Side-chain replacements in a minibinder against an archaeal hemerythrin-like protein

The target is a hemerythrin-like domain-containing protein from Archaea.

Target sequence: MVTINELMIQEHIKLLRLLSEIGEKQQTDFFITKTLLNKFREAVQRHFFQEETIIFERVIKVRGKKDLIRLIKEHKEINELIDKIEKDIDFNLSPKIDNLKIVFINHSRFETETFYPRLDKELNNKIKIRLS

Starting binder sequence: QSRPVRRALATLREEGFIRDDSPEVSVEEFGDGSFRATFRRRDDDGDDERVRAAARVFNGNLYIFAVRVPDEDDDDFELFFAQRRLR

Co-folded model of the target and the binder:
Amino acid sequence: MVTINELMIQEHIKLLRLLSEIGEKQQTDFFITKTLLNKFREAVQRHFFQEETIIFERVIKVRGKKDLIRLIKEHKEINELIDKIEKDIDFNLSPKIDNLKIVFINHSRFETETFYPRLDKELNNKIKIRLS
Amino acid sequence: QSRPVRRALATLREEGFIRDDSPEVSVEEFGDGSFRATFRRRDDDGDDERVRAAARVFNGNLYIFAVRVPDEDDDDFELFFAQRRLR
């Protein structure tokens, strides 16, 4: 049986892989760096949309209102850091991705080590997940 | 209704999350290109359920998320995720 946390871990692995690639390529070619950043933006914004529209609304009944406020604030911060990096690339400035990596890694760890394990425990295998 | 909304609703019908006889409760479109919708339906046993859906277009792909929730047990729900290419 797939839990919400297991699904989110798989998504976070893909996002972290993209961030690692951006860090490795950022001094090589602005076109490659911008391409990878756009892939990360699309994947992370899709991930945030899924969380904010469907999952977080269900979670508010369980608990963790403070946790939801933190997570939504971190989603906004990550989006702003992506926009800043893209702007720097567009102006031929060296992009600084370290802060994006730190913020995203801390966000990812909180979700997968604390937030989603608590949610899965509270829901006690009542969730069915269907992908198409 | 916009074309992405019509496509998302068609996908939900194809996948059985909403039926032809599912009354639309609300559909709201937002300025960021997303929409949200709510429907009522009955399962095969005749029990009432609600479906909440959200969708967004990203780089020519439509992402559809939905939850189907029994009225009598809102802790026993099904999540649905789909991706469809618009072109």

All structures and outcomes described here are predictions from a structural model and have not been verified by measurement.

The first candidate changes glutamate 15 to serine in the binder's first helix. Glu15 forms a salt bridge with target Arg130 and hydrogen bonds to Arg130 and Ser132. This replacement is predicted to weaken binding. Ser15 keeps only the backbone hydrogen bond to Arg130, probably because it lacks both the charge and the reach of glutamate. The starting design remains the parent, the best design so far, from which the next candidate is made.

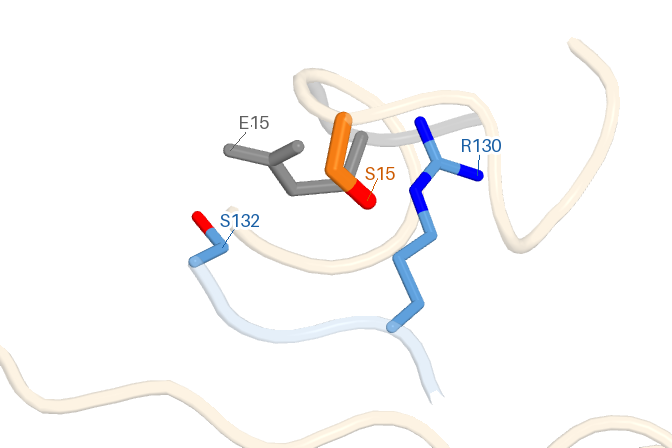
Glutamate 15 to serine near target Arg130 and Ser132, with the old side chain in gray, the new one in orange and target residues in blue. These views use one predicted model apiece and draw its polar contacts as dashes; the text goes by what most predictions agree on, which may be fewer bonds.

The next candidate changes alanine 54 to leucine in the binder's third strand, where Ala54 rests against target Phe49 and Thr53. Predicted binding is severely impaired, and the parent is kept. The model finds no reliable bound arrangement. The sheet may lie too close to the target helix here to admit a larger side chain.

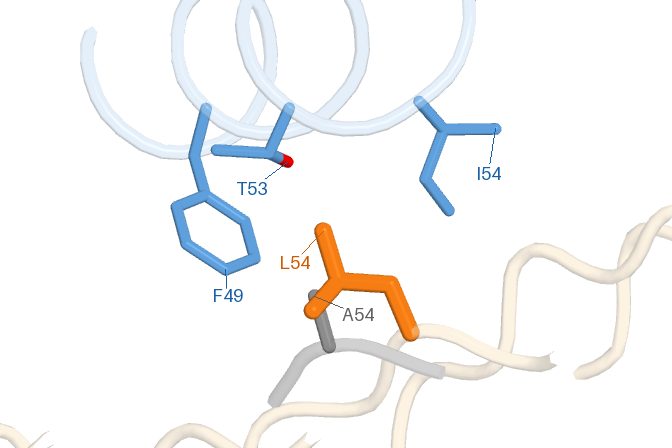
Alanine 54 to leucine, with target Phe49, Thr53 and Ile54.

Changing phenylalanine 17 to histidine alters a binder loop residue that lies against target Arg130. Of the two designs, the parent is predicted to bind far better and is retained. The variant cannot be placed with confidence. A smaller, more polar ring may be a poorer partner for the arginine side chain.

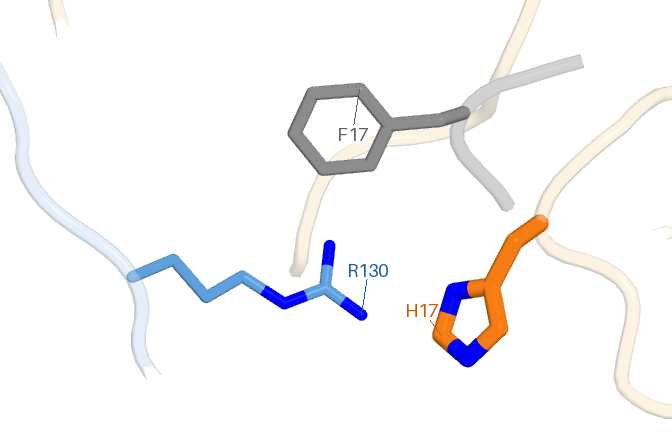
Phenylalanine 17 to histidine, overlaid on the parent's pose, with target Arg130.

Another binder loop is the site of asparagine 59 to lysine. Asn59 touches target Glu42 and hydrogen bonds to it. The variant is expected to be a much weaker binder and is dropped. Although lysine would complement the glutamate's charge, no dependable complex emerges, suggesting that the loop needs something specific to asparagine.

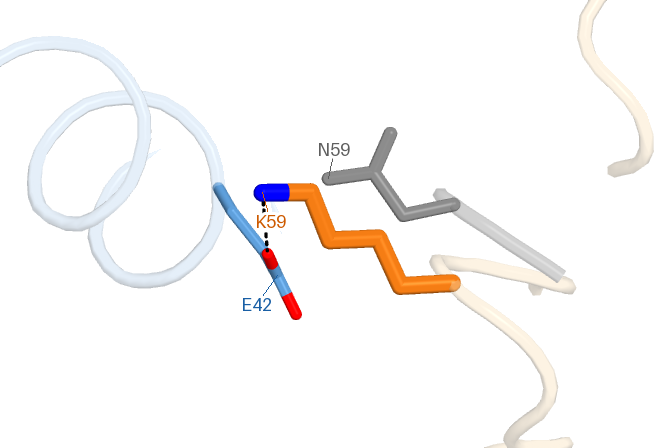
Asparagine 59 to lysine, with target Glu42.

In the binder's fifth strand, glutamate 78 to tyrosine replaces a residue lying against target Lys128 and Arg130. The replacement should make binding much weaker, so the parent stands. The model gives no trustworthy placement, plausibly because a bulky neutral ring takes the place of an acid between two positive side chains.

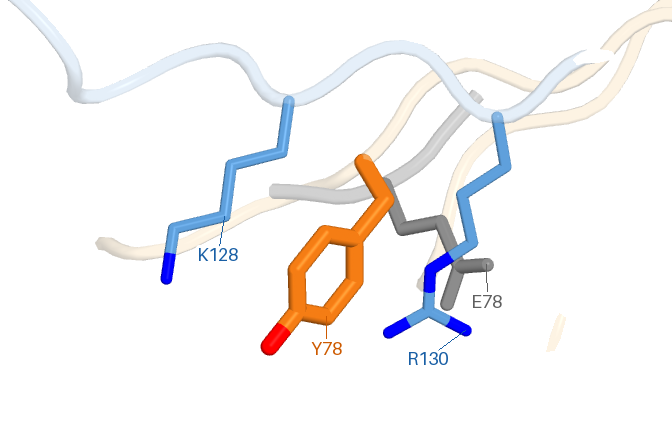
Glutamate 78 to tyrosine, with target Lys128 and Arg130.

Further along that strand comes phenylalanine 81 to isoleucine. Phe81 contacts target Leu7, Gln50, Ile129 and Leu131, and its backbone pairs with Arg130 and Ser132. Predicted binding is essentially unchanged, and the parent is kept. Ile81 retains the backbone bonds and the Leu131 contact but loses the rest, while binder Leu79 loses target Ile127. Strand pairing and a hydrophobic side chain appear to suffice.

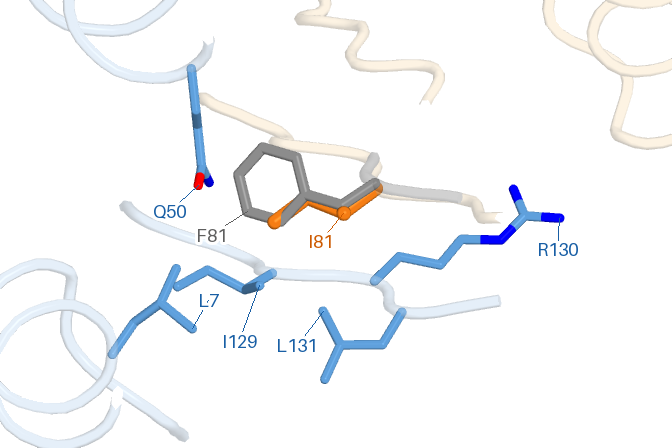
Phenylalanine 81 to isoleucine, with target Leu7, Gln50, Ile129, Arg130 and Leu131.

The following candidate changes arginine 36 to serine in the binder's second strand. Arg36 only grazes target Thr53. Between parent and variant, the model strongly favors the parent, which stays. The variant has no well-defined bound position, a result that so faint a contact does not explain.

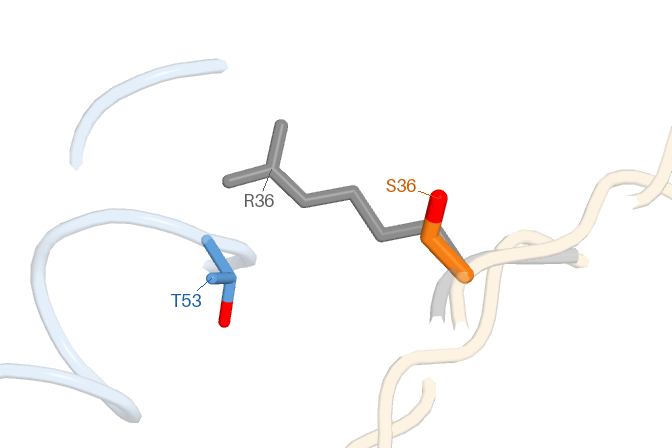
Arginine 36 to serine, overlaid on the parent's pose, with target Thr53.

Valine 67 to alanine shortens a side chain in the binder's fourth strand that sits against target Ile54. The variant is computed to be neither stronger nor weaker and is not adopted. Ala67 scarcely reaches Ile54. Binder Asp76 gains a salt bridge to target Lys128, while Phe77 and Leu79 lose target Ile127 and Glu78 loses its packing against target Arg130. The bulk of valine seems dispensable.

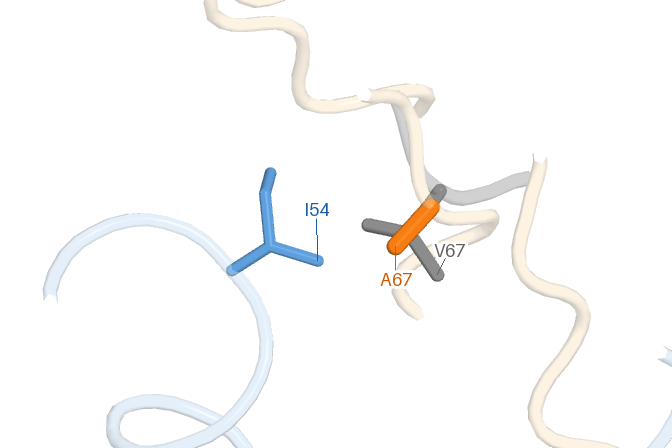
Valine 67 to alanine, with target Ile54.

In the binder's first strand, valine 25 to leucine alters a residue with no persistent target contact. The replacement should make binding tighter, and this candidate becomes the parent. Leu25 also stays clear of the target, but binder Asp75 now touches target Leu123. The effect is presumably indirect, perhaps through packing within the binder.

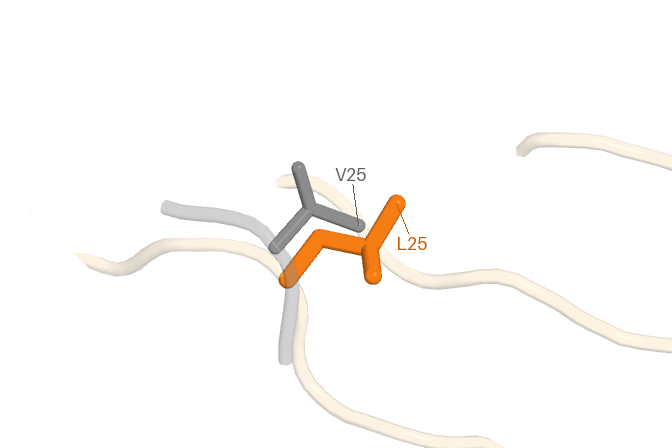
Valine 25 to leucine, with no target residue close enough to be drawn.

Phenylalanine 65 to leucine falls in the binder's fourth strand, where Phe65 meets target Phe49 and Gln50. Modelled binding is impaired, and the parent is retained. Leu65 keeps both contacts and adds target Ile54, but binder Ser34 loses Phe49 and Asp75 loses target Leu123. A flat aromatic ring may seat the sheet on the helix better than a branched chain does.

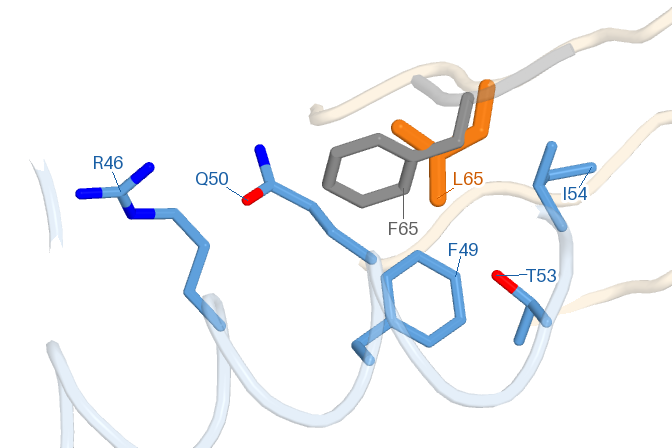
Phenylalanine 65 to leucine, with target Arg46, Phe49, Gln50, Thr53 and Ile54.

On the same strand, tyrosine 63 to threonine replaces a ring lying against target Arg46. Of the two designs, the parent is the far better predicted binder and carries on. No reliable complex is obtained for the variant. Threonine probably cannot supply the broad surface that an aromatic ring offers to arginine.

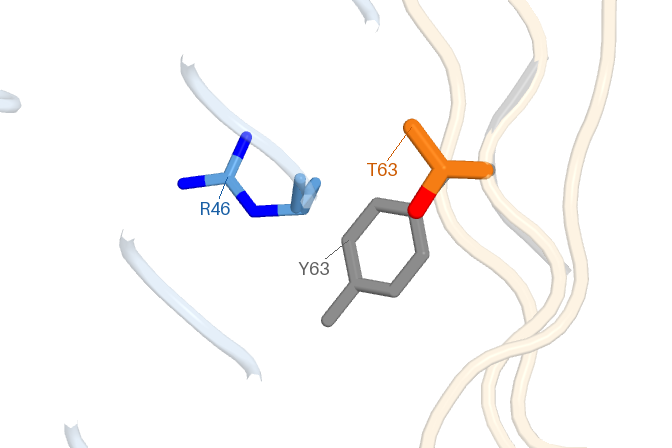
Tyrosine 63 to threonine, overlaid on the parent's pose, with target Arg46.

The next candidate combines aspartate 76 to methionine with phenylalanine 81 to isoleucine. Asp76, in the binder loop before the fifth strand, touches target Lys126, and Phe81 still contacts target Leu7, Gln50, Ile129 and Leu131. The variant is predicted to be the stronger binder, and both replacements pass into the new parent. Met76 extends across target Lys126, Ile127 and Lys128, while Ile81 keeps its backbone pairing and Leu131. Elsewhere, binder Ser34 shifts from target Phe49 to Thr53, Arg52 comes up against target Arg58, and Glu15 and Asp74 lose hydrogen bonds to target Ser132 and Arg58, respectively. Methionine's added nonpolar surface may help, particularly as Ile81 was neutral in an earlier parent, but Met76 is not tested alone.

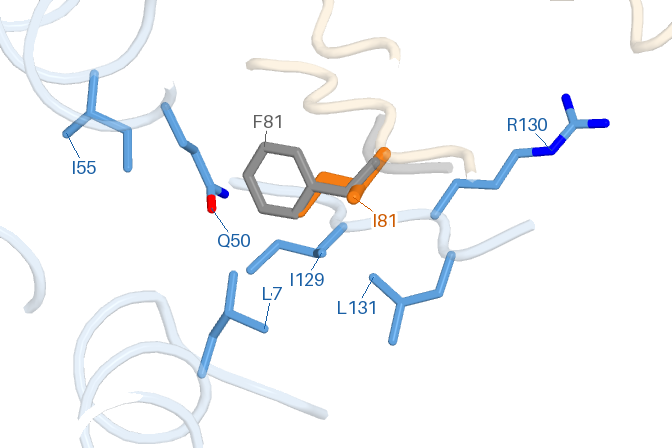
Phenylalanine 81 to isoleucine, with target Leu7, Gln50, Ile55, Ile129, Arg130 and Leu131.

Isoleucine 81 to glutamate then alters the binder residue that touches target Leu131 and pairs with Arg130 and Ser132. This replacement is expected to weaken binding, and Ile81 stays. Glu81 preserves those contacts and hydrogen bonds to target Gln50, but it lies near target Glu11. Repulsion between the acids, and a charge in largely hydrophobic surroundings, probably outweigh the new bond.

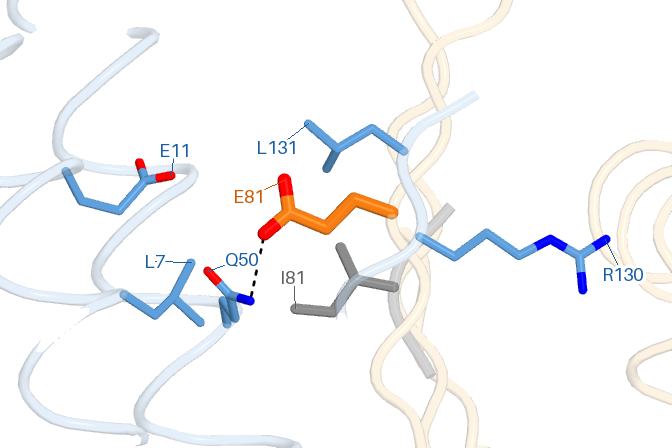
Isoleucine 81 to glutamate, with target Leu7, Glu11, Gln50, Arg130 and Leu131.

Asparagine 59 to glycine removes a binder side chain that now only brushes target Glu42. Predicted binding is greatly impaired, leaving the parent in place. As with lysine, the model cannot settle on a complex. The marginal contact explains little, and asparagine may instead help to hold the loop's shape.

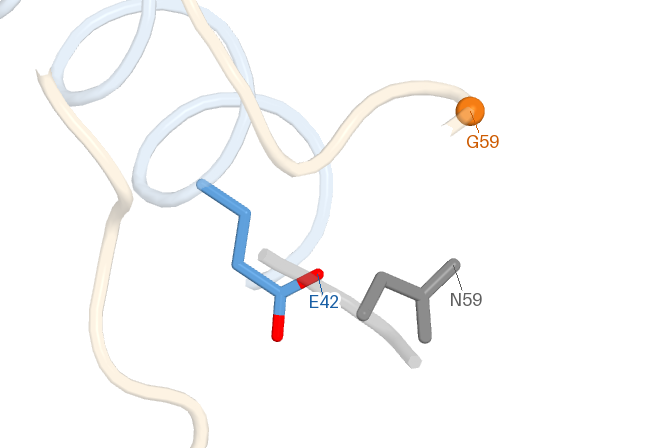
Asparagine 59 to glycine, overlaid on the parent's pose, with target Glu42.

In the binder's third strand, arginine 52 to histidine replaces a residue pressed against target Arg58, which carries the same charge. Of the two designs, the variant is predicted to bind better, and it becomes the parent. His52 keeps the contact and adds a hydrogen bond to Arg58. Binder Phe17 regains target Arg130, Ser34 returns to target Phe49 and Arg36 takes its place on Thr53, while Phe58 loses Phe49. A mostly neutral ring likely relieves the repulsion.

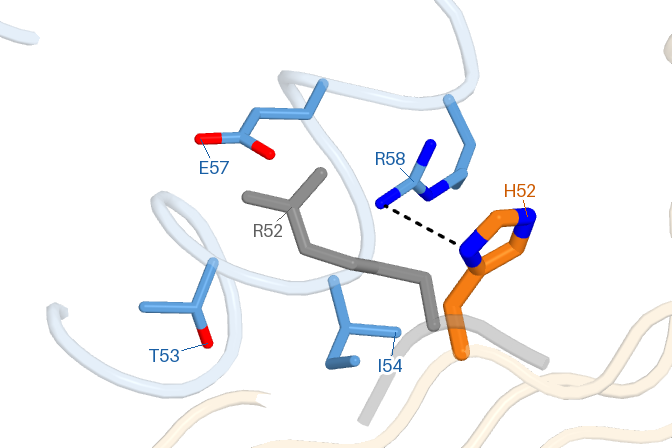
Arginine 52 to histidine, with target Thr53, Ile54, Glu57 and Arg58.

Phenylalanine 77 to valine lies at the start of the binder's fifth strand, where Phe77 now holds the target only through backbone pairing with Lys128. The variant is computed to be the stronger binder and is carried forward. Val77 pairs with both Lys126 and Lys128, and binder Asp74 gains a backbone hydrogen bond to Lys126. Valine favors strand geometry, which may extend the pairing between the chains.

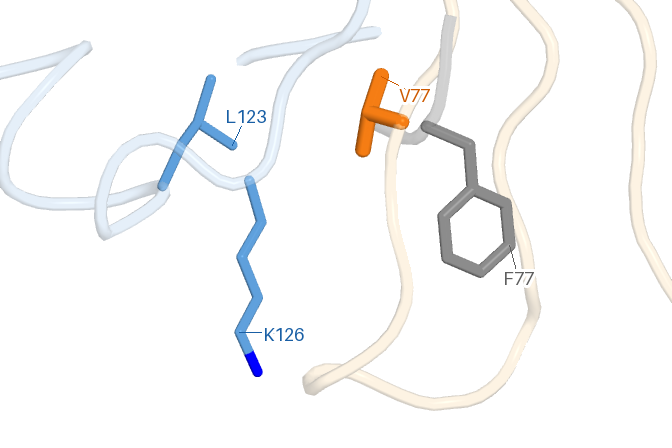
Phenylalanine 77 to valine, with target Leu123 and Lys126.

Toward the strand's other end, alanine 82 to lysine enlarges a binder residue that touches target Ser132. The replacement should make binding much weaker, so the parent is kept. Lys82 adds a hydrogen bond to Ser132, but binder Glu15, Phe80 and Arg84 each lose an interaction with that serine. The long side chain appears to disrupt the network around it.

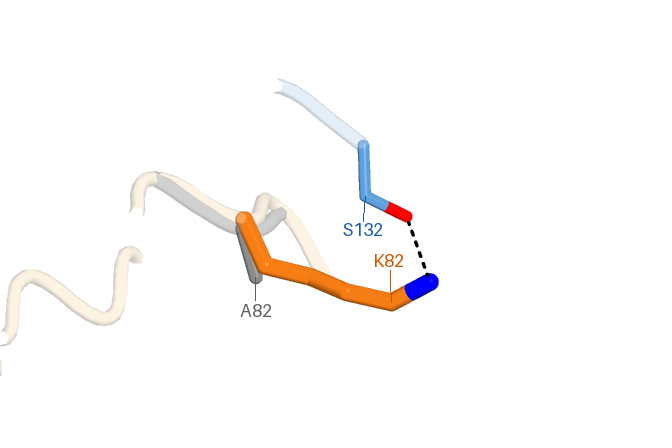
Alanine 82 to lysine, with target Ser132.

Valine 67 to methionine lengthens a binder side chain that now contacts target Ile54 and Val59. Modelled binding is impaired, and the parent stands. Met67 keeps only Ile54. Binder Phe65 gains that residue too, but Glu15 loses its hydrogen bond to target Ser132 and Glu78 its salt bridge to target Lys128. Since alanine was tolerated, the site seems to accept less bulk more readily than more.

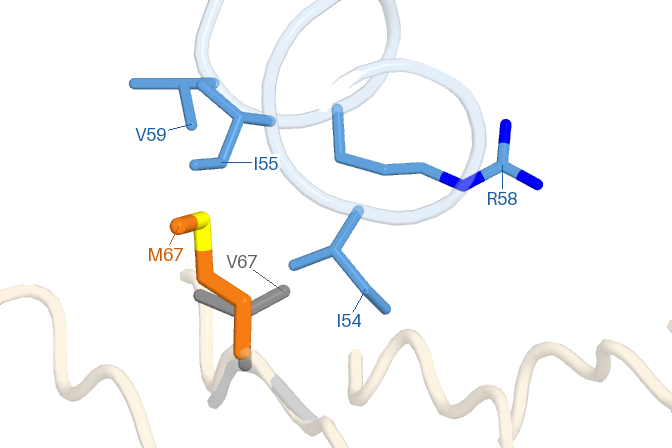
Valine 67 to methionine, with target Ile54, Ile55, Arg58 and Val59.

The best design overall carries valine 25 to leucine, arginine 52 to histidine, aspartate 76 to methionine, phenylalanine 77 to valine and phenylalanine 81 to isoleucine. It is predicted to bind far better than the starting design, with a confidently modelled interface.

Final binder sequence: QSRPVRRALATLREEGFIRDDSPELSVEEFGDGSFRATFRRRDDDGDDERVHAAARVFNGNLYIFAVRVPDEDDDMVELFIAQRRLR

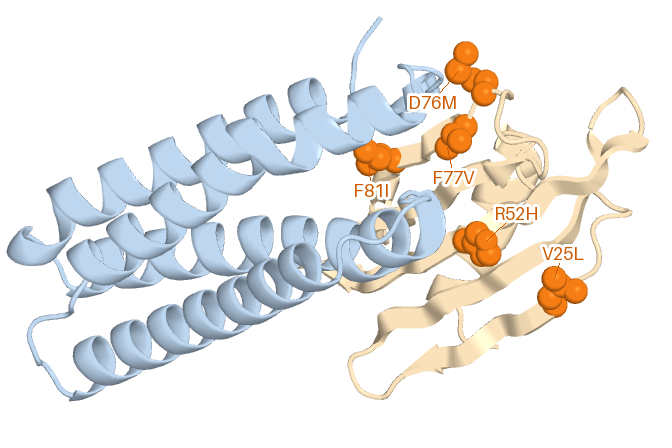
The final complex, with the target in pale blue, the binder in pale orange and side chains that differ from the start as orange spheres.

The predictions favor a binder whose fifth strand pairs backbone to backbone with the target from Lys126 to Ser132. Along this strand, they favor valine at binder position 77, an acid at 78 facing target Lys128 and Arg130, a hydrophobic residue at 81 and a small one at 82. Binder Glu15 and Phe17 also engage Arg130, and Met76, adopted together with Ile81, covers target Lys126 to Lys128.

Against the target's helical face, the model prefers aromatic rings at binder positions 63 and 65, for target Arg46 and Phe49, with alanine at 54, a compact side chain at 67 and histidine at 52 beside target Arg58. Binder Leu25, Arg36 and Asn59 are also favored, although direct contacts do not fully explain why. The predictions argue against added bulk at 54, 67 and 82, loss of the acids at 15 and 78, and like charges facing target Glu11 or Arg58.